# Nanobody variants against ribose-5-phosphate isomerase A

Our target was ribose-5-phosphate isomerase A from Listeria monocytogenes serotype 4b.

Target sequence: MINQKKIAGEKACEWIKDGMVVGLGTGSTVYYTIEKLGEMVNNGLHITGVATSEETSKQAQNLGIPLKSLNDVAEIDITIDGADEIDTDFQGIKGGGGALLREKMVASASLKNIWVVSEEKLVRNLGKFPLPIEVIPFGWKQIERTLEKEHVQTILRRQSSGEIYVTNNGNYILDIVNQTFRDAEMWQEKLAQIPGIVEHGLFLHYVDIIVCAKANGEIELIKK

Starting nanobody, numbered sequentially along the chain: QVQLQESGGGLVQPGGSLRLSCAASGFTFSDAAMNWVRQAPEKGLEWVSAIKSDGNSAYYKDSVKGRFTVSRDNAKNTLYLQMNSLKPEDAAQYYCAKGMRPHRGIFDYRGQGTQVTVSS

Predicted structure:
């Protein structure tokens, strides 16, 4: 069986050069990127990683990849991350793994963003995957009610145990379900106006290169 | 207040060269990544090149790689773009821009631009 995530994740390492500051994304596809980078570092590559989650930080540390806090770097050369959906206009949904705020902050600090995906993530219209919204716990039900008044259905994210999912930032996630995001700029603007929403999973105009692994094992590079 | 002033544009023939300059003030220039972006008539902004704050790493859109060179002089607070082997598709209003990803920006720190025209 072809492992599309591994093929895409490892291909992205070809952009990494000695001396770079590298943003390290979160998720099952970028997992393979970080594993490969660990091998490269063990074989003499000199990079500094900036993690997007505690999960990513732990993986990188275990592999011996040197890390710095986002507070301690001036610029990030390249960030490699995954996505839950990408449309034909290079707009994406991220945050299925719960790391969207840090992922967006790291991407914003990066000169180049590379997304690694399997081909089923390429969609014509965003919204088959639920849109995560990171919210502070205080008053989260009022945010839900505000959205319900606009006929926007949300679901509070929970762990498999039934416990409320808590982000690395101490926040909750409301997932917007059953919605097509045809005017993603409008959605970004509207969500930004609601007090208590910290960030959302719409990543508009972030990605520069998409590394897409097809089911047959071929790689398609999609560039702006 | 951030101020950016582009200059050095003009009319050239295909294959010609121009050197753009961007004078910066109102911020600590040596602490900021800088970019060149461009806009052709009735088109959106297109990222062209970026350079890290210390000047040690530069990045280019694939279509200009090998033809354009970005540089900076942090002592003079000036950003440069050397454009060689110019093509008709390079004709645009060119802007320098402060920041990491200025073409997305809520805070769109760019100057008024300088026009580059490439014609036979």
């Amino acid at each position: 069986m072809i492992n599309q995530k591994k093929i895409a994740g490892e291909k992205a390492c070809e952009w990494i050069k000695d001396g770079m500051v590298v943003g390290l994304g979160t998720g099952s596809t970028v997992y393979y990127t970080i594993e490969k980078l660990g091998e490269m570092v063990n074989n003499g590559l000199h990079i500094t990683g900036v993690a997007t989650s505690e999960e990513t930080s732990k993986q990188a540390q275990n592999l011996g990849i040197p890390l710095k806090s986002l507070n301690d770097v001036a610029e990030i050369d390249i960030t490699i991350d995954g996505a839950d959906e990408i449309d034909t206009d290079f707009q994406g949904i991220k945050g299925g793994g719960g790391a969207l705020l840090r992922e967006k902050m790291v991407a914003s600090a990066s000169l180049k963003n590379i997304w690694v995906v399997s081909e089923e993530k390429l969609v014509r219209n965003l919204g088959k995957f639920p849109l995560p919204i990171e919210v502070i716990p205080f008053g989260w039900k009022q945010i839900e009610r505000t959205l319900e008044k606009e006929h926007v259905q949300t679901i509070l994210r929970r762990q498999s145990s039934g416990e409320i999912y808590v982000t690395n930032n101490g926040n909750y996630i409301l997932d917007i379900v059953n919605q097509t995001f045809r005017d993603a700029e409008m959605w970004q603007e509207k969500l930004a106006q609601i007090p208590g929403i910290v960030e959302h999973g719409l990543f508009l105009h972030y990605v520069d290169i998409i590394v897409c692994a097809k089911a047959n094992g071929e790689i398609e590079l999609i560039k702006k | 207040q951030v101020q950016l002033q582009e200059s050095g544009g003009g009319l050239v023939q295909p294959g010609g060269s121009l050197r753009l300059s961007c004078a910066a003030s109102g911020f600590t220039f040596s602490d900021a990544a800088m970019n060149w972006v461009r806009q052709a008539p009735e088109k959106g902004l297109e990222w062209v090149s970026a350079i890290k704050s210390d000047g040690n790493s530069a990045y280019y859109k694939d279509s200009v790689k090998g033809r354009f060179t970005v540089s900076r002089d942090n002592a003079k607070n000036t950003l440069y773009l050397q454009m060689n082997s110019l093509k008709p598709e390079d004709a645009a209003q060119y802007y320098c821009a402060k920041g990491m990803r200025p073409h997305r920006g809520i805070f769109d720190y760019r100057g008024q631009g300088t026009q580059v025209t490439v014609s036979s």

Nothing here was measured: all structures and binding effects were predicted by computation.

## 1. Ala33Val/Arg101Gln

Let's begin with a double mutant, Ala33Val/Arg101Gln. In the binder's CDR1, Ala33 only grazed the target's Glu75 and Leu111. Arg101, in CDR3, lay against target Ser108, hydrogen-bonded to the backbone of Ser110, Leu111 and Tyr206, and formed a salt bridge with Asp208.

The pair was predicted to impair binding. No reliable pose emerged, so we can only infer why. Glutamine lacks arginine's charge and reach, though the larger valine may also have contributed.

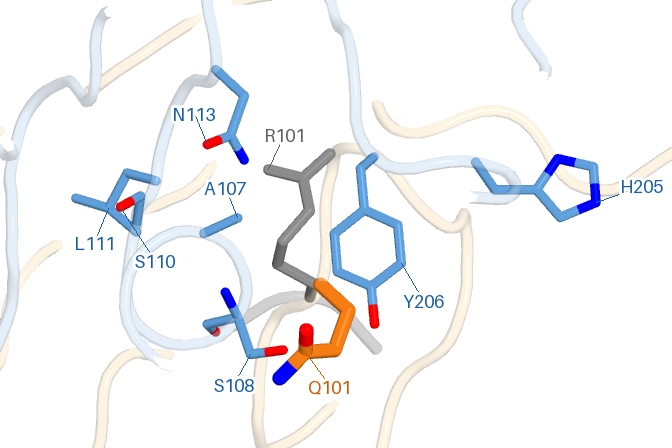
Arg101Gln overlaid on the earlier pose near target Ser108, Ser110, Leu111 and Tyr206, with the old side chain gray, the new one orange and target residues blue. Dashes in these pictures mark polar contacts in a single prediction; only those that persist from model to model count as bonds in the text.

## 2. Met100Lys

Next door in CDR3, Met100Lys replaced a methionine that rested on the target's Glu75, Ala109, Ser110 and Leu111.

This edit was predicted to be damaging, and the nanobody could not be placed with confidence. You might have expected lysine to suit the nearby glutamate, but burying a charge beside alanine and leucine probably cost more than it returned.

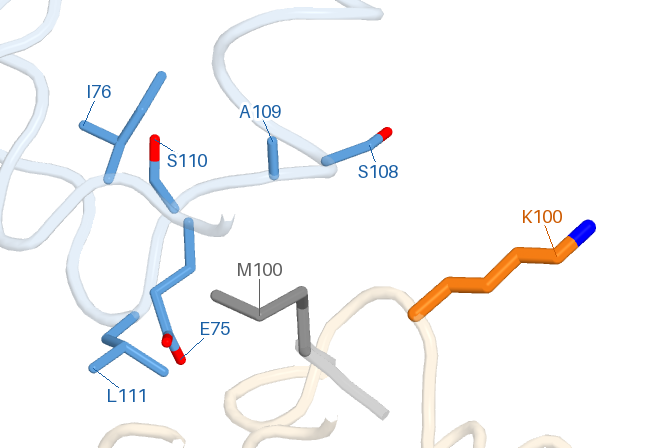
Met100Lys beside target Glu75, Ala109, Ser110 and Leu111.

## 3. Lys52Arg

What about exchanging one positive residue for another? Lys52Arg altered a CDR2 lysine that packed against target Glu75, Asp77 and Leu111 and made a salt bridge with Asp77.

The exchange was predicted to impair binding, leaving the starting design in front. The pose was uncertain, but arginine's broad, flat tip may have fitted poorly where lysine's compact amine had sat.

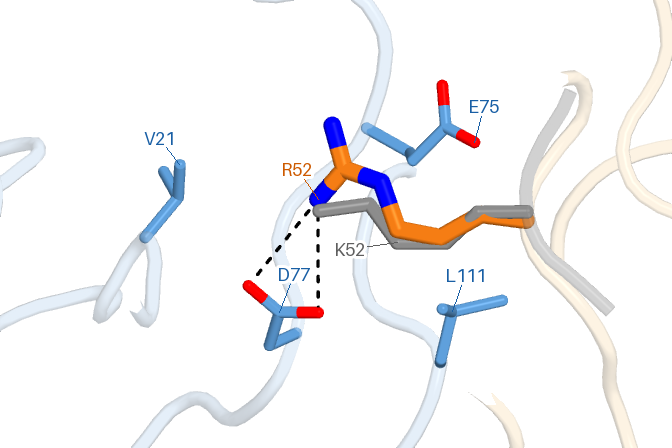
Lys52Arg with target Glu75, Asp77 and Leu111.

## 4. Ser53Asp/Tyr59Lys

Staying in CDR2, we come to Ser53Asp/Tyr59Lys. Ser53 hydrogen-bonded to target Glu75 through both backbone and side chain. Tyr59 hydrogen-bonded to target Asp77 and leaned on that residue and Leu111.

Together, the edits were predicted to be damaging, and they yielded no dependable complex. Aspartate may have repelled Glu75, or the loss of the tyrosine ring may have loosened the packing; we cannot separate the effects.

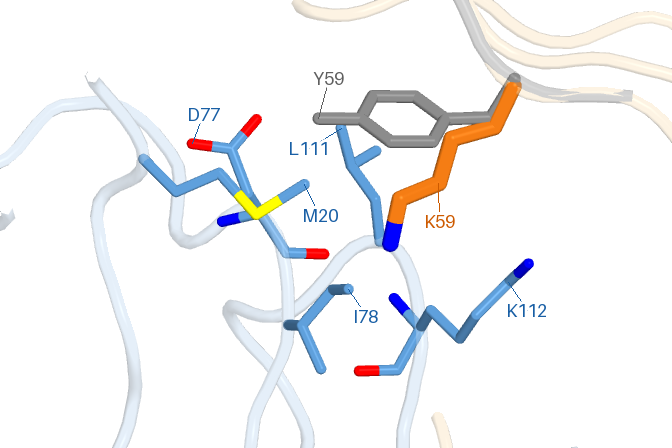
Tyr59Lys superimposed on the earlier pose, near target Asp77, Leu111 and Lys112.

## 5. Ser57Arg

Ser57Arg lengthened a CDR2 side chain that had only just reached the target's Asp77.

It was predicted to improve binding greatly. Arg57 formed a salt bridge with Asp77, lay along target Met20 and hydrogen-bonded to the backbone of Asp18. Its length and charge apparently suited this acidic patch, even though binder Arg101 lost its packing on Ser108 and its bonds to the Ser110 and Tyr206 backbone. This mutant became the best design so far.

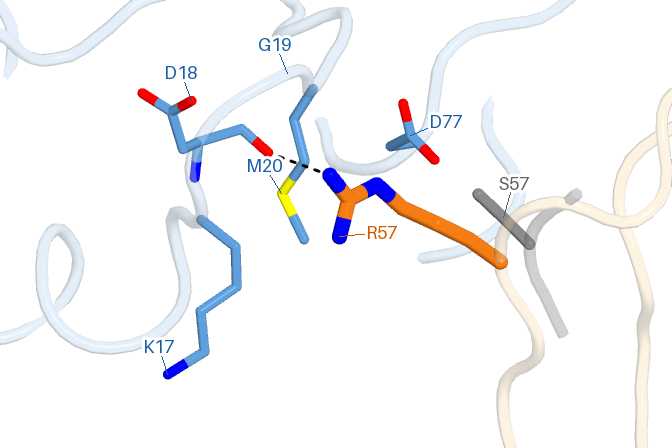
Ser57Arg among target Asp18, Met20 and Asp77.

## 6. Ala50Trp/Arg57Tyr

On that background, Ala50Trp/Arg57Tyr put aromatic rings into CDR2. Ala50 had brushed target Leu111, while Arg57 held the contacts with Asp18, Met20 and Asp77 that we just met.

The combination was predicted to be severely damaging, with no trustworthy pose. Tyrosine could not supply the salt bridge, and tryptophan may have been too large for the space beside Leu111.

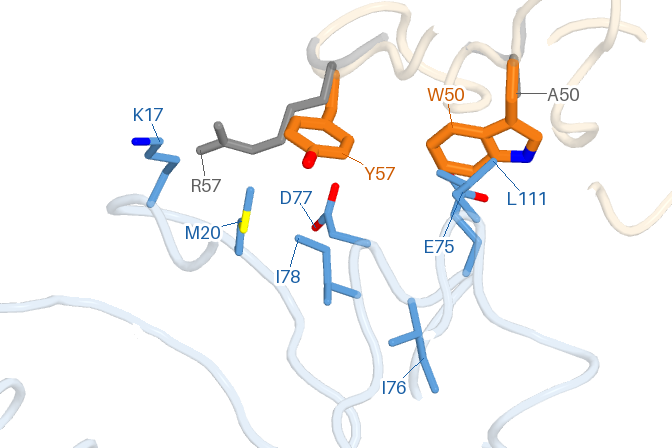
Ala50Trp/Arg57Tyr laid over the earlier pose, with target Met20, Asp77 and Leu111.

## 7. Asn56Ser

Now consider Asn56Ser, at a CDR2 position that had no lasting contact with the target.

The edit was predicted to be tolerated, with essentially no change. Serine found no stable partner either, which probably explains the result. The best design so far kept Asn56.

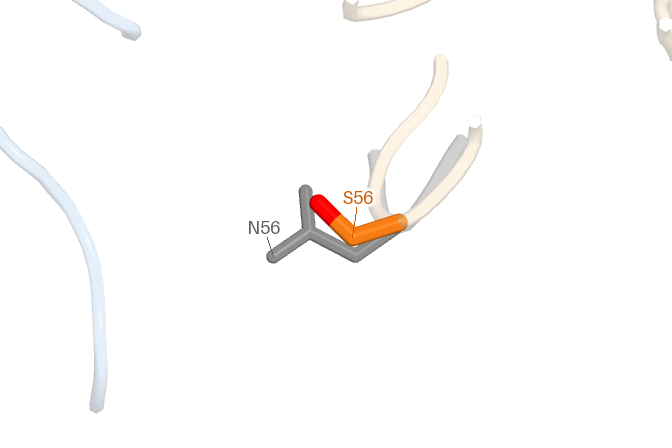
Asn56Ser, with no target residue near enough to draw.

## 8. Ser53His/Arg104Tyr

Ser53His/Arg104Tyr spanned two loops. Ser53 still hydrogen-bonded to target Glu75, and Arg104, in CDR3, by now only skimmed target Leu204 and His205.

This pair was predicted to be advantageous, and both edits were carried forward. His53 preserved the hydrogen bonds and added packing against Ala74 and Glu75, whereas Tyr104 made no persistent contact. Elsewhere, binder Lys52 gained a salt bridge to Glu75, Ala50 settled against Leu111, and Arg101 made a backbone-to-backbone hydrogen bond with Ser108.

In return, binder Arg57 lost its bridge to Asp77, Met100 came off Glu75, and His103 came off Tyr206. A closer fit around Glu75 is a plausible reason for the gain, but neither edit was tested alone.

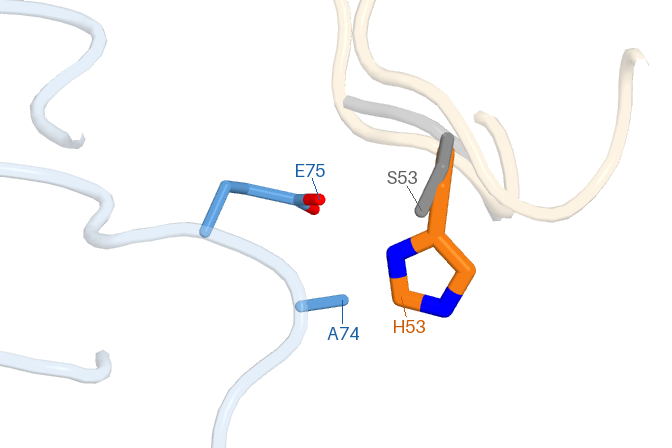
Ser53His next to target Ala74 and Glu75.

## 9. Met100Pro

Back in CDR3, Met100Pro replaced a methionine that now sat against Ser108 and Ala109, on a target helix.

Proline was predicted to improve binding, and it joined the best design so far. It packed only against Ala109, but binder Arg101 gained packing on Tyr206 and Arg57 recovered its bridge to Asp77. Binder Ala50 lost its packing on Leu111, as did Tyr59 on Asp77 and Ile78. Why would a smaller footprint help? Proline restricts the backbone, so it may have held the loop in a shape that suited Arg101.

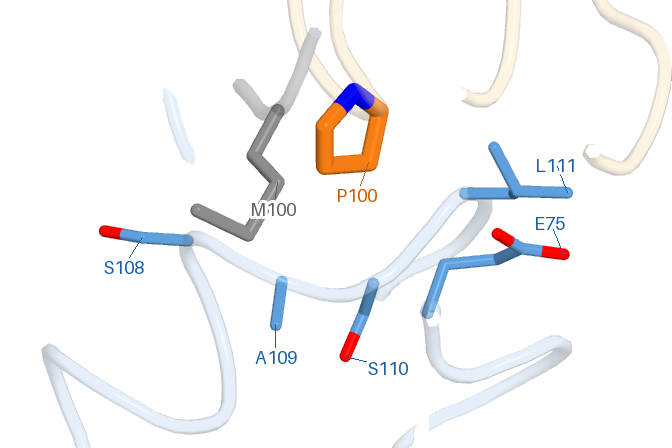
Met100Pro near target Ser108, Ala109 and Ser110.

## 10. Pro100Leu

Pro100Leu then exchanged that proline, resting on target Ala109, for a larger hydrophobic residue.

Leucine was predicted to be damaging. It reached both Ser108 and Ala109, and binder Tyr59 regained Ile78. However, neighboring Arg101 lost its packing on Ser108 and Tyr206, along with its bond to the Tyr206 backbone. This suggests that loop shape mattered more here than hydrophobic bulk.

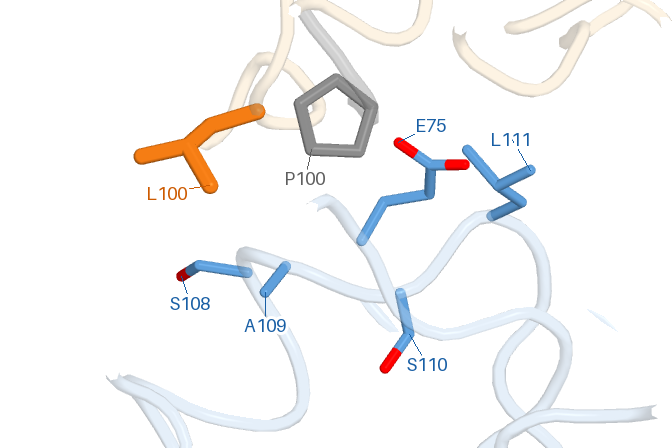
Pro100Leu alongside target Ser108 and Ala109.

## 11. Arg101Gly

Arg101Gly removed a side chain altogether. At this stage, the arginine nestled against target Ser108, Ser110 and Tyr206, hydrogen-bonded to the backbone of Ser110, Leu111, His205 and Tyr206, and paired with Asp208.

Its removal was predicted to impair binding. Glycine kept just a glancing contact with Ser110. Binder Tyr59 picked up packing on Asp77, and Lys61 a hydrogen bond to the target's Lys224 backbone, but these apparently could not replace the arginine's network.

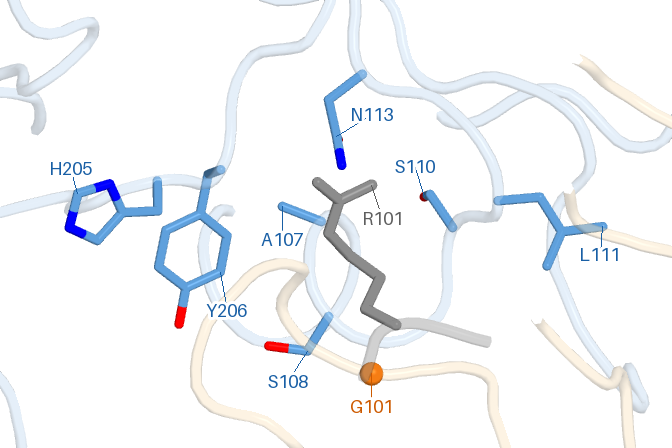
Arg101Gly with target Ser108, Ser110, His205 and Tyr206.

## 12. Pro100Leu/Arg101Tyr

What if both CDR3 neighbors changed? Pro100Leu/Arg101Tyr replaced the proline on target Ala109 and the arginine that engaged Asp208 and the surrounding backbone.

Here the predicted damage was large, and no convincing pose remained. Leucine had already been unfavorable alone. Tyrosine probably added to the cost, since a neutral ring cannot reproduce arginine's charge or its spread of hydrogen-bond donors.

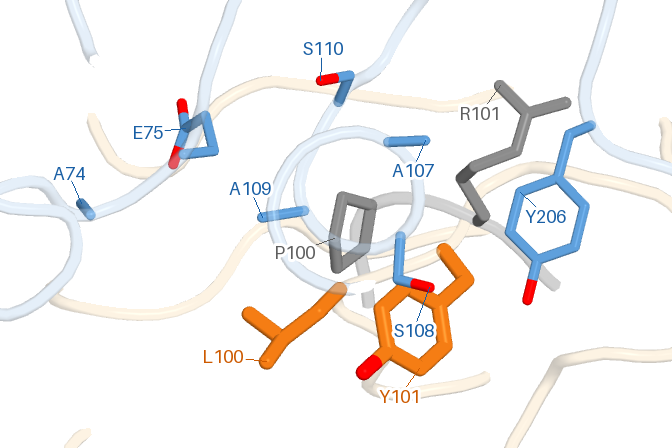
Pro100Leu/Arg101Tyr near target Ser108, Ala109, Ser110 and Tyr206.

## 13. His53Phe/Pro100Asn

The mutant His53Phe/Pro100Asn changed the histidine that packed against target Ala74 and Glu75 and hydrogen-bonded to the latter, together with the proline on Ala109.

These edits were predicted to impair binding sharply, and the arrangement of the complex was unresolved. Phenylalanine's ring cannot donate a hydrogen bond to glutamate, and asparagine lacks proline's rigidity. Either change, or both, could have been responsible.

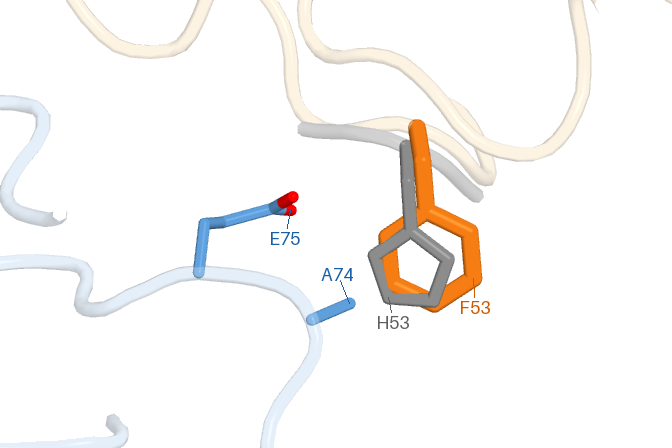
His53Phe beside target Ala74 and Glu75.

## 14. Arg101Ser

With Arg101Ser, a short polar residue took the place of the arginine that reached target Asp208 and the backbone around Ser110 and Tyr206.

Serine was predicted to be highly damaging. It made only faint contact with Ser108 and was presumably too short to span the site. Added contacts from binder Tyr59 to Asp77 and Ile78, and from Lys61 to the Lys224 backbone, did not compensate. The contacts do not explain why serine cost more than glycine.

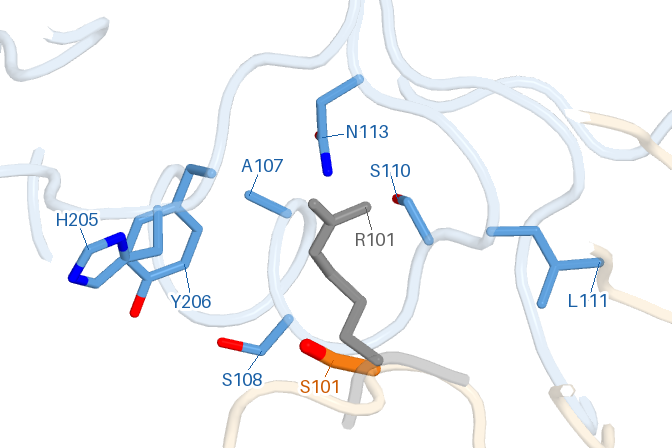
Arg101Ser among target Ser108, Ser110, Leu111 and Tyr206.

## 15. Lys52Tyr

Let's return to CDR2 for Lys52Tyr. The lysine now lay against the target's Glu75 and Asp77 and formed salt bridges with both.

This substitution was predicted to impair binding severely. Without a reliable pose we have only chemistry to go on: a bulky, neutral ring probably crowded the site and deprived those carboxylates of a positive partner.

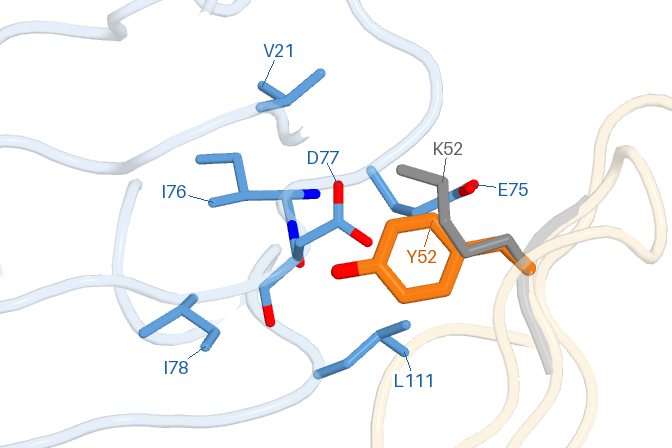
Lys52Tyr placed on the earlier pose, near target Glu75, Asp77 and Leu111.

## 16. Arg101His

Arg101His put an imidazole ring where arginine had bridged to target Asp208 and bonded to the backbone of Ser110, Leu111, His205 and Tyr206.

The edit was predicted to be strongly damaging. His101 hydrogen-bonded to Asp208, and binder Lys61 reached the Lys224 backbone, but the arginine's backbone bonds were gone. Shorter and mostly uncharged, histidine seemed able to do only a small part of the job.

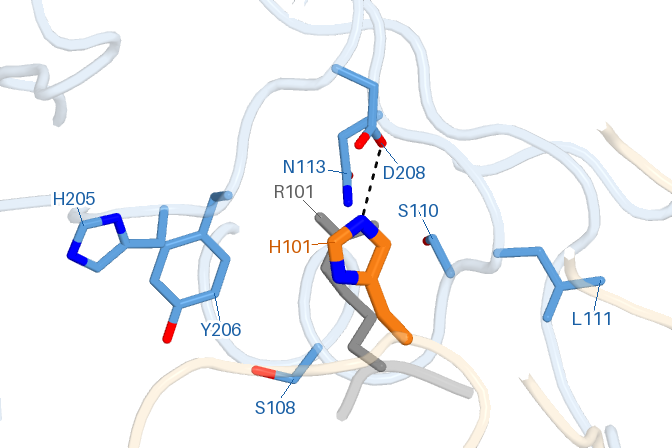
Arg101His with target Ser110, His205, Tyr206 and Asp208.

## What the predictions favored

So where did we end up? The best design overall was mutant 9, carrying Ser53His/Ser57Arg/Met100Pro/Arg104Tyr. Together these edits were predicted to improve binding greatly over the start, and the interface was modelled with confidence.

Final sequence: QVQLQESGGGLVQPGGSLRLSCAASGFTFSDAAMNWVRQAPEKGLEWVSAIKHDGNRAYYKDSVKGRFTVSRDNAKNTLYLQMNSLKPEDAAQYYCAKGPRPHYGIFDYRGQGTQVTVSS

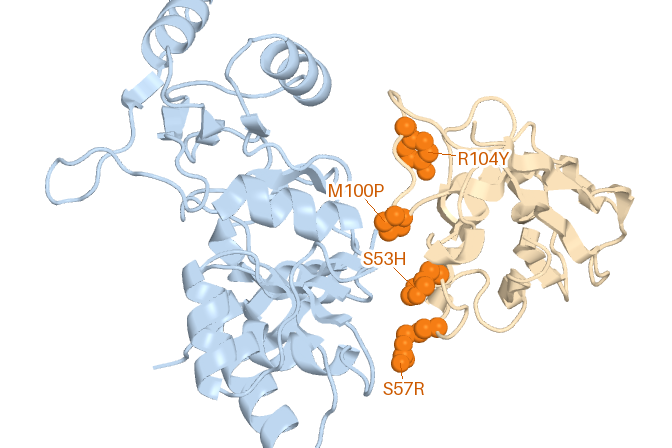
The whole final complex, with the target pale blue, the binder pale orange and side chains that differ from the start as orange spheres.

The first thing to take away is that the predictions favored precisely placed positive charges and hydrogen-bond donors facing the target's Glu75 and Asp77. In the binder, that meant lysine at 52, where even arginine fell short, and arginine at 57, long enough to reach target Asp18 and Met20 as well. Binder His53 and Tyr59 combined ring packing with hydrogen bonds, although neither position was varied alone. Around them, binder Ala33 rested on Glu75, and framework Asp62 paired with target Lys223.

In CDR3, the predictions favored proline at 100 followed by arginine at 101, which tied the target's backbone near Ser110 and Tyr206 into a network with Asp208. Binder positions 56 and 104 made no lasting contact in the final design.

And what should you avoid? The predictions argued against replacing Lys52 or Arg101, and against lysine or leucine at 100. More tentatively, because these edits came in pairs, they disfavored aspartate or phenylalanine at 53, tryptophan at 50, tyrosine at 57 and lysine at 59.